Designing an antibody Fv against a cyanobacterial anti-sigma factor antagonist

A lysine on one of the target's helices does two jobs in the starting complex: it lies against a phenylalanine of the antibody and forms a salt bridge with an aspartate. The target is an anti-sigma factor antagonist from Cyanophyceae, possibly just one domain of it, and the binder is an antibody Fv. All structures and binding effects described here are predicted by computation, and none has been measured in a laboratory.

Target sequence: MALAQLFGFLGCIMFVPYRIFRPTTRILSSTSAPDILHWVTQSLEANVACLLLDLQDVMFMDSSGLGALVIASKRVSKVGGRLALCSLSGQARMAVEMSSLDTILEIYDTPQDFLQLFSNQDSAPSPHHDGFFS

Starting heavy and light chains: VH: EVQLLESGGGLVQPGGSLRLSCAASGFTFSSNAMSWVRQAPGKGLEWVSAINSDGDSTYYADSVKGRFTISRDNSKNTLYLQMNSLRAEDTAVYYCAKSKYDGPIFDFWGQGTLVTVSS VL: DIQMTQSPSSLSASVGDRVTITCRASQSVPFKLNWYQQKPGKAPKLLIYAADSLESGVPSRFSGSGSGTDFTLTISSLQPEDFATYYCQQDFNLPLTFGQGTKVEIK

Modelled complex:
């Protein structure tokens, strides 16, 4: 990742700390989407607005799952934060690409690619890792 | 009720220095990131610098890096911009801008202070 | 740097007209797009944030839409007090960048 891109994510850098959520569901749909939206809302209420969804375990998404990602991204943007996704693969990645949501969602290959945003700061943000089973 | 009042602008020769101040009131200053945004006469808006709520992280446009220093004193509710090695292209109205929430959405702006750099 | 390009650079319209201003980003900025109004001799005023969210106290005739690279500010029924220059601004990456402005003149 180029150094200029690391400095390009100032919104996260200005408003530490950040959080990562790794839903354990295999399917992101109407039954699992509320867990993501709830986590986003709780994070924003705690003044954490730099958020990463690690979708490593998600193998399938339907339209409800895709809609939830858009809703989540817009909620975070409304408070000046950012929401990123990572570890998309298989049908889940294709669903995002076929809906053209890859043009309006921030996506990384791995959690480490996201974390590199913070590697060159004088005062790195404090990590706050939220992992729970849905 | 949010108020931001810039001061310290004036006429200065190239290579000179000025220090701008922005007095804040009507909100919890220590909870908000702040920015300086400038506007050259008859031109558009240009972001200059930002500082996080604690003052631990500072950011600069390439055009001012190494010459300008942003700082804040949360006990005095005041934002500063130290401008050194001034150039003609730095001539602008300088606005103090408050971030809304956690991002650089500028929901309140001061009235601006004019900096003129001229021989 | 993410360049923001507004269209048109200026326009004239009559009171009551629907006015549309567009803003294009040189790369995707998801929903991180804000709109400001600036009247002559005054500081900018936030109108729309996060692409489509109306700032408190801003009249409902203002609306925003778009995502990714293409954004629109709409004034549904232009009023005399809407004579101003309008700027879009992305808050996705540093440096924070503004469009060049769109001057709206009332005729």
């Amino acid at each position: 990742m180029a150094l200029a891109q690391l400095f390009g994510f100032l919104g996260c850098i200005m408003f530490v700390p950040y959080r990562i959520f790794r839903p354990t569901t295999r399917i992101l749909s109407s039954t699992s989407a509320p867990d993501i939206l709830h986590w986003v809302t709780q994070s924003l209420e705690a003044n954490v607005a730099c958020l990463l969804l690690d979708l490593q375990d998600v193998m399938f998404m339907d339209s409800s799952g895709l809609g939830a990602l858009v809703i989540a991204s817009k909620r975070v943007s409304k408070v000046g934060g950012r929401l990123a996704l990572c570890s998309l693969s298989g049908q889940a990645r294709m669903a995002v690409e076929m809906s053209s949501l890859d043009t309006i969602l921030e996506i990384y290959d791995t959690p480490q690619d996201f974390l590199q945003l913070f590697s060159n700061q004088d005062s790195a943000p404090s990590p706050h890792h939220d992992g729970f089973f849905s | 009720e949010v108020q931001l009042l810039e001061s310290g602008g004036g006429l200065v020769q190239p290579g000179g220095s000025l220090r701008l101040s922005c007095a804040a009131s009507g909100f919890t200053f220590s909870s908000n990131a702040m920015s300086w945004v400038r506007q050259a006469p008859g031109k558009g808006l240009e972001w200059v610098s930002a500082i996080n709520s604690d003052g631990d992280s500072t950011y600069y446009a390439d055009s001012v890096k190494g010459r300008f220093t942003i700082s804040r004193d949360n006990s005095k509710n005041t934002l500063y911009l130290q401008m050194n090695s001034l150039r003609a292209e730095d001539t602008a109205v300088y606005y103090c801008a408050k971030s809304k929430y956690d991002g650089p959405i500028f929901d309140f702006w001061g009235q601006g202070t004019l900096v003129t750099v001229s021989s | 740097d993410i360049q923001m390009t507004q269209s048109p650079s200026s326009l004239s319209a009559s009171v009551g007209d629907r006015v549309t201003i567009t803003c294009r980003a040189s790369q995707s900025v998801p929903f991180k797009l804000n709109w400001y109004q600036q009247k002559p001799g005054k500081a900018p005023k936030l109108l729309i944030y996060a692409a489509d969210s109306l700032e408190s106290g801003v009249p409902s005739r203002f609306s925003g839409s778009g995502s990714g690279t293409d954004f629109t500010l709409t004034i549904s029924s232009l009023q005399p007090e809407d004579f101003a220059t309008y700027y879009c601004q992305q808050d996705f990456n540093l440096p924070l960048t503004f469009g060049q402005g769109t001057k709206v003149e009332i005729k």

Numbering is sequential along each chain and follows no antibody scheme. Binder residues are labelled heavy or light.

The lysine is target Lys74, part of a helical surface running from Val70 to Val79, next to a loop at Gly80 and Gly81. The light chain covers much of this surface and reaches target Thr103 and Ile104. Heavy CDR-H3 sits by target Val79 and Gly80, while CDR-H2 meets a loop carrying target Ile13 and Met14. Each mutant is built on the incumbent, the best design so far, and compared with it.

The first mutant changes light Pro30 to Glu in CDR-L1, where the proline rests against target Ile104. The predicted effect is strongly negative, and the starting design stays. No reliable pose emerges, so there are no new contacts to read. A longer, charged side chain may fit poorly beside the isoleucine, particularly with target Glu106 nearby.

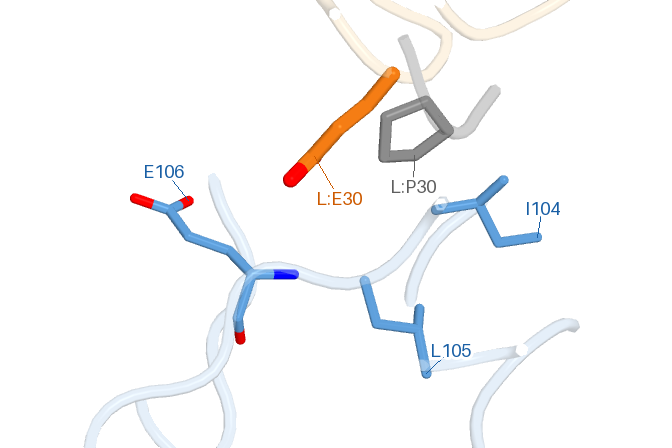
Light Pro30 to Glu near target Ile104, Leu105 and Glu106, with the old side chain in gray, the new one in orange and target residues in blue. Here and below, any dashes link polar atoms that lie close in one sampled model; the text counts only contacts that most of the models share.

Light Tyr49 to Met replaces a framework residue that lies against target Lys78. The substitution is predicted to be harmless but brings no gain, and is not kept. Methionine only grazes the lysine. In the shifted pose, light Ser53 meets that lysine and heavy Pro104 settles against target Gly80, which may make up for the lost ring.

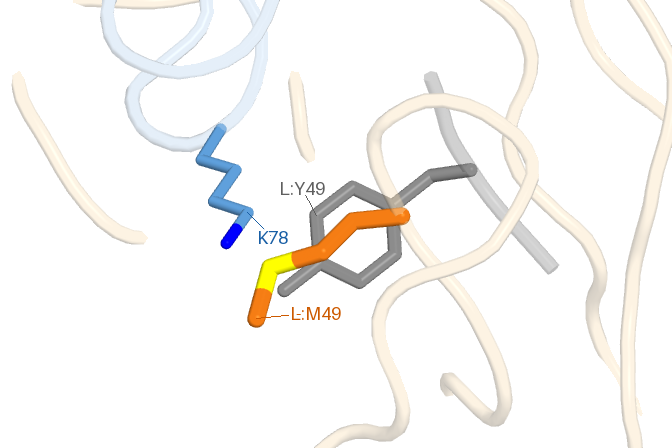
Light Tyr49 to Met beside target Lys78.

The next mutant combines heavy Tyr101 to His with light Asp52 to Thr. The tyrosine, in CDR-H3, touches target Lys78 and Val79, and the aspartate, in CDR-L2, is the salt-bridge partner of target Lys74. The pair is predicted to destabilize the complex severely and is discarded. The complex has no dependable pose. Threonine cannot supply the negative charge and histidine is more polar than the ring it replaces, so either or both could be responsible.

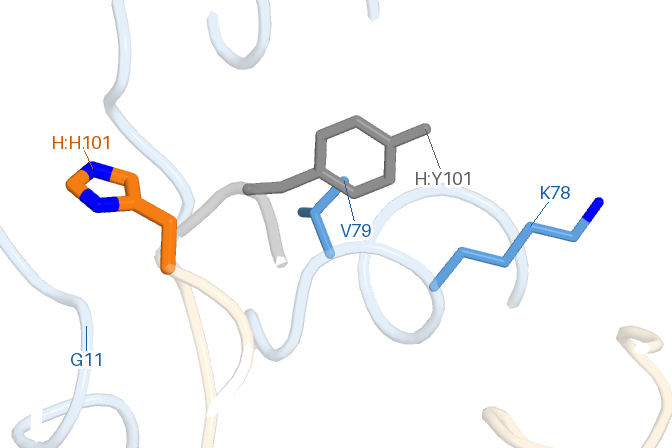
Heavy Tyr101 to His with target Gly11, Lys78 and Val79.

Heavy Lys100 to Val and heavy Pro104 to Gly come together in CDR-H3. The lysine has no consistent target contact, and the proline just brushes target Gly80. This mutant is predicted to boost binding and becomes the incumbent. The pose moves, and the valine packs against target Val79, while the glycine holds no lasting contact. A small hydrophobic side chain plausibly suits that neighbor, and glycine may let the loop adjust, but their contributions cannot be separated.

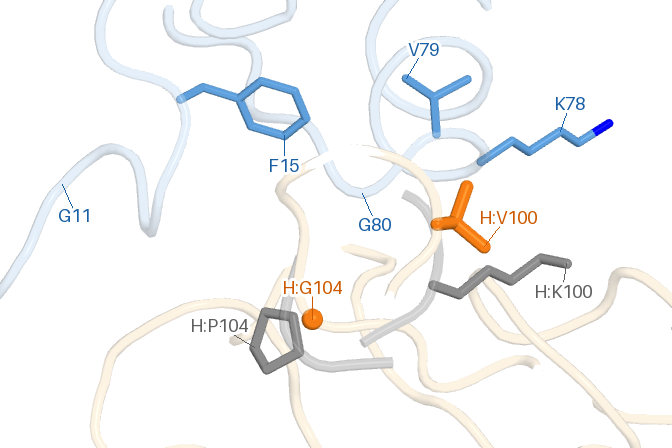
Heavy Lys100 to Val and Pro104 to Gly with target Gly11, Phe15, Lys78, Val79 and Gly80.

Heavy Tyr59 to Ala is paired with light Asp52 to Gln. The tyrosine, in CDR-H2, lies on target Met14, and the aspartate still pairs with target Lys74. Together they are predicted to be harmful, so the incumbent stands. The binder shifts, alanine loses touch with the target, and glutamine makes a hydrogen bond in place of the salt bridge. Lost hydrophobic packing and lost charge pairing are both plausible causes.

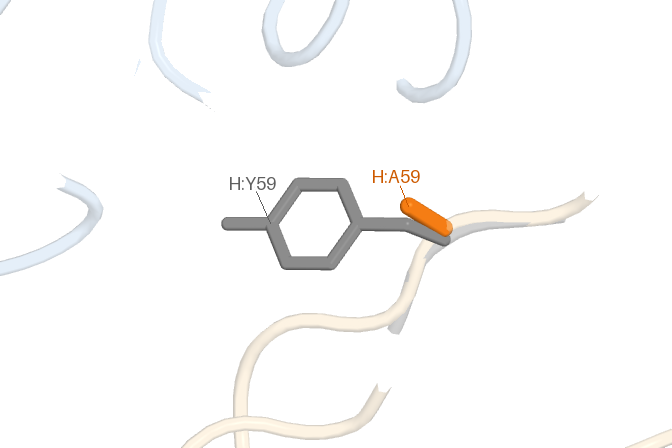
Heavy Tyr59 to Ala, with the old binder laid onto the new pose and no target residue near enough to draw.

Light Phe31 to Gln alters the CDR-L1 ring that covers target Val70, Ser73 and Lys74. Binding is predicted to diminish sharply, and the phenylalanine stays. Glutamine leaves the helix for target Ile104. Hydrogen bonds appear from light Ala50 to target Lys74 and from light Ser67 and Gly68 to target Thr103, while light Ser28 loses its bond to that threonine and light Ala50 leaves target Lys78. The new polar contacts apparently cannot replace a broad, nonpolar face against the helix.

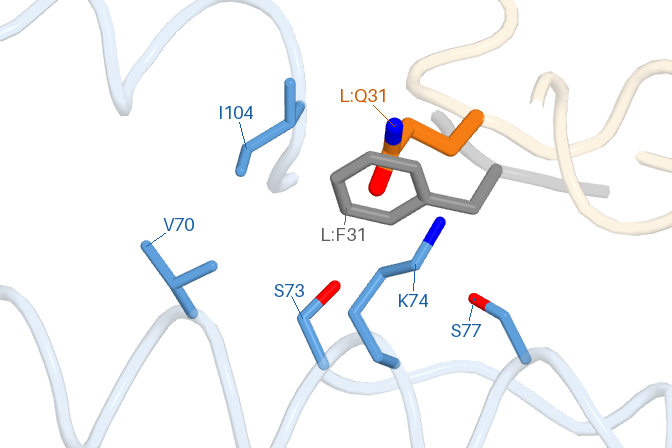
Light Phe31 to Gln with target Val70, Ser73, Lys74, Ser77 and Ile104.

Light Pro30 to Gly removes the proline ring that touches target Ile104. The predicted effect is positive, and this mutant takes over as incumbent. Glycine makes only glancing contact with the isoleucine, and the pose shifts. Less bulk or a freer backbone may let the loop seat better, a reading that fits the neighboring light Phe31 now reaching target Ile104 as well.

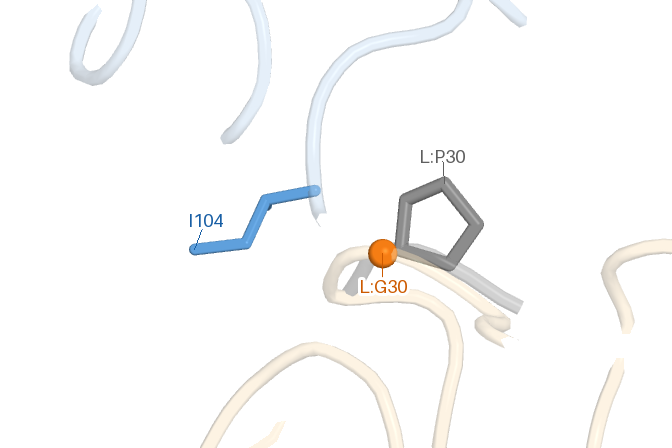
Light Pro30 to Gly beside target Ile104.

Light Phe31 to Leu puts an aliphatic side chain where the ring spans target Val70, Ser73, Lys74 and Ile104. It is predicted to be very harmful and is dropped. No convincing pose is found. Taken with the glutamine result, this suggests that hydrophobicity is not enough and that the site needs the reach and flat shape of the ring.

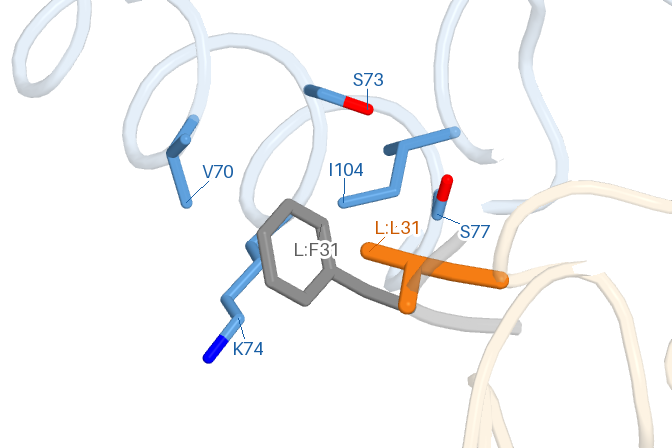
Light Phe31 to Leu with target Val70, Ser73, Lys74, Ser77 and Ile104.

Heavy Asp102 to Ser changes a CDR-H3 residue that, in the incumbent, rests on target Met14 and Phe15. The predicted effect is neutral, and the aspartate is retained. In a shifted pose, serine skims Phe133 and Ser134 at the target's C-terminus. Heavy Tyr101 loses target Phe15 and light Leu94 loses target Ile13. The contacts do not explain why these losses cost so little, but the charge seems dispensable.

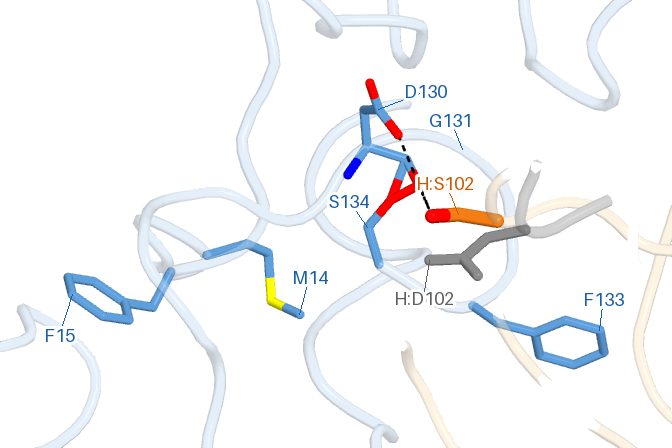
Heavy Asp102 to Ser with target Met14, Phe15, Asp130, Gly131, Phe133 and Ser134.

Light Pro95 to Val concerns a CDR-L3 residue with no regular target contact. The substitution is predicted to destabilize the complex and is not adopted. Valine makes no stable contact either, yet the pose changes. Heavy Ala33, Ala50 and Tyr59 pick up target Phe133, heavy Tyr101 and Asp102 lose target Phe15, and light Lys32 loses its hydrogen bond to the backbone of target Gly80. The proline probably acts indirectly, by holding the loop's shape.

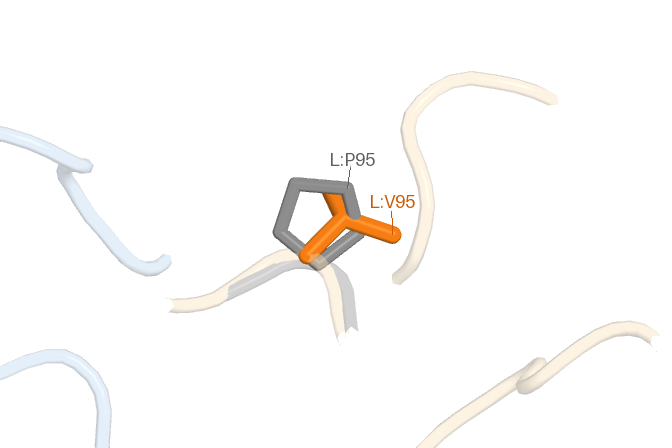
Light Pro95 to Val, with the old binder laid onto the new pose and no target residue near enough to draw.

Light Ala50 to Ile enlarges a CDR-L2 side chain that sits against target Ser77 and Lys78. A large negative effect is predicted, leaving the incumbent in place. Isoleucine contacts target Lys74 and Lys78, and light Lys32 meets target Ser77. As the pose shifts, heavy Val100 loses target Val79, and heavy Tyr101 and Asp102 lose target Phe15. The branched side chain likely acts as a wedge where the helix approaches closely, disturbing the heavy chain's fit too.

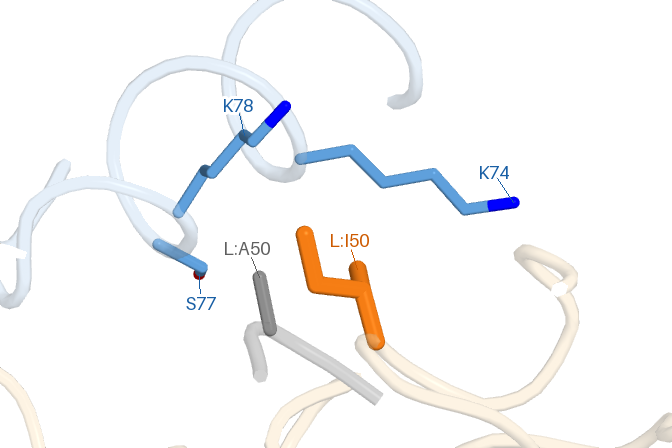
Light Ala50 to Ile with target Lys74, Ser77 and Lys78.

Another mutant joins heavy Gly103 to Ser with light Gly30 to Phe. The heavy glycine lightly touches target Ile13, Met14, Phe15 and Gly80, and the light glycine grazes target Ile104. The combination is predicted to diminish binding greatly, and both glycines remain. In the altered pose, serine presses on target Gly80, phenylalanine spreads over target Thr103 through Glu106, and light Asn93 gains target Leu10. Despite these added contacts, bulk at either position may keep the loops from seating well.

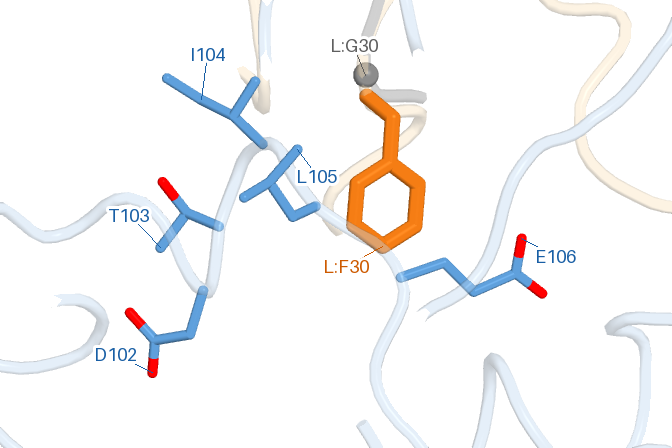
Light Gly30 to Phe with target Asp102, Thr103, Ile104, Leu105 and Glu106.

Light Gly30 to Leu changes the glycine beside target Ile104 on its own. The predicted effect is negative, so glycine is kept. Leucine packs against target Ile104 and Leu105, but light Phe31 loses target Ser73, light Lys32 loses its bond to target Gly80, and light Ser67 loses target Ile104. In line with the other variants here, a sizeable side chain seems to compromise the fit of its neighbors.

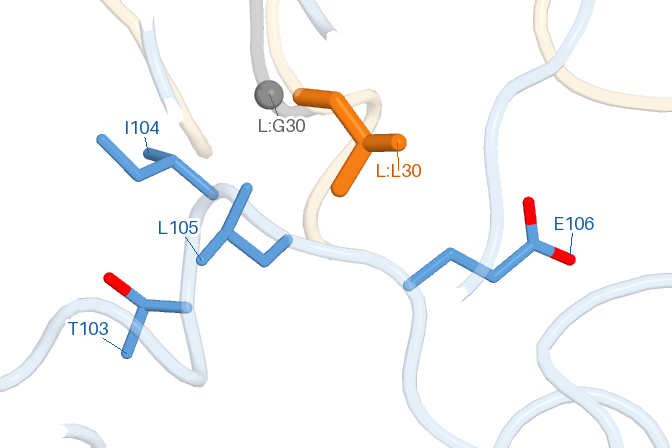
Light Gly30 to Leu with target Thr103, Ile104, Leu105 and Glu106.

Heavy Tyr101 to Leu replaces the ring that now touches target Phe15 and Val79. This is predicted to be helpful, and the mutant becomes the incumbent. Leucine keeps both partners, so the contacts alone do not account for the gain. A compact, wholly nonpolar side chain may simply fit these hydrophobic residues better.

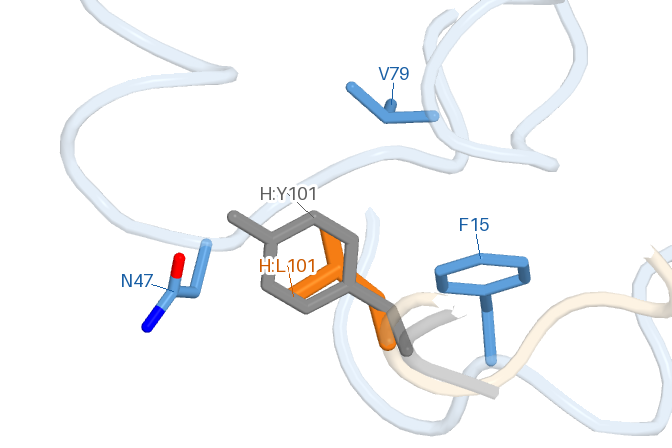
Heavy Tyr101 to Leu with target Phe15, Asn47 and Val79.

Heavy Asp56 to Glu lengthens a CDR-H2 residue that has only marginal contact with target Ser123. Predicted binding is essentially unchanged, and the substitution is not carried forward. Glutamate finds no steady partner, which suggests that this position lies at the fringe of the interface.

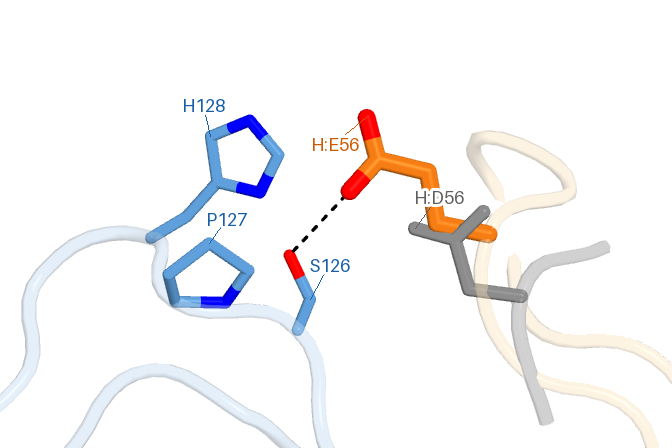
Heavy Asp56 to Glu with target Ser126, Pro127 and His128.

Light Phe31 to Asn places a short amide where the ring contacts target Val70, Ser73, Lys74 and Ile104. The complex is predicted to be greatly destabilized, and the incumbent holds. No trustworthy pose results. Like glutamine and leucine, asparagine presumably cannot cover the surface that the ring does.

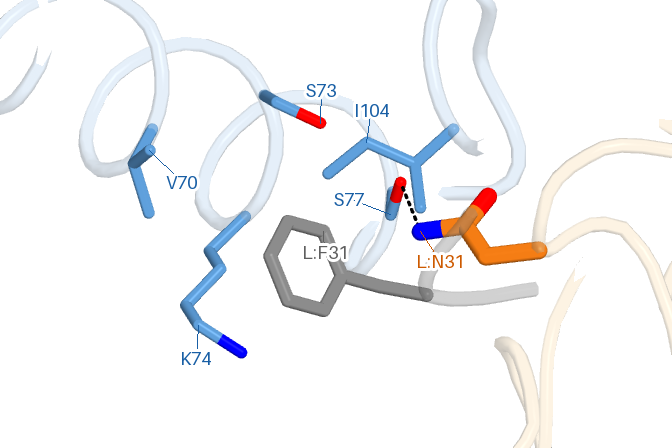
Light Phe31 to Asn with target Val70, Ser73, Lys74, Ser77 and Ile104.

The best design overall carries heavy Lys100 to Val, Tyr101 to Leu and Pro104 to Gly, together with light Pro30 to Gly. It is predicted to bind far better than the starting design, and its interface is modelled with confidence.

Final heavy and light chains: VH: EVQLLESGGGLVQPGGSLRLSCAASGFTFSSNAMSWVRQAPGKGLEWVSAINSDGDSTYYADSVKGRFTISRDNSKNTLYLQMNSLRAEDTAVYYCAKSVLDGGIFDFWGQGTLVTVSS VL: DIQMTQSPSSLSASVGDRVTITCRASQSVGFKLNWYQQKPGKAPKLLIYAADSLESGVPSRFSGSGSGTDFTLTISSLQPEDFATYYCQQDFNLPLTFGQGTKVEIK

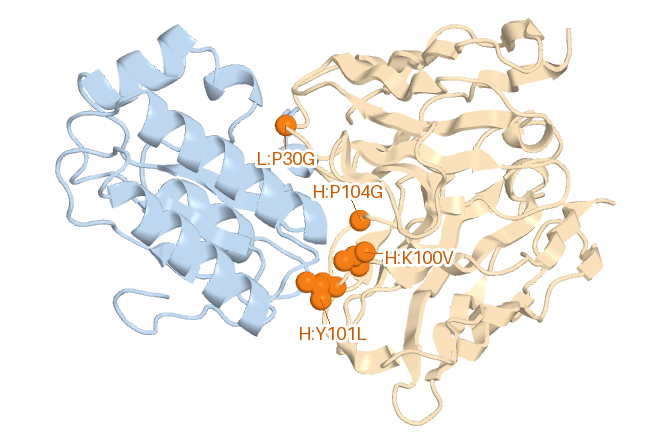
The whole final complex, with the target in pale blue, the binder in pale orange and the side chains that differ from the start as orange spheres.

The predictions favor a binder that fits closely along the target's helix. They call for phenylalanine at light 31 across target Val70, Ser73, Lys74 and Ile104, with glycine beside it at light 30 and a small residue at light 50 against target Ser77 and Lys78. On the heavy side, they favor aliphatic packing on target Val79 and Phe15, supplied by Leu101 and by Val100, the latter tested only together with Gly104.

The modelled interface also keeps light Asp52 paired with target Lys74, heavy Tyr59 on target Ile13 and Met14, and heavy Gly103 small, though these were changed only in double mutants. Light Lys32 hydrogen-bonds to the backbone of target Gly80 and Gly81, and light Ser28 to that of target Thr103, but neither was varied. Light 49, heavy 56 and heavy 102 each tolerate the one substitution tried. The changes to avoid, on these predictions, are losing the ring at light 31, adding bulk at light 30 or 50, and replacing light Pro95, even when doing so brings new contacts.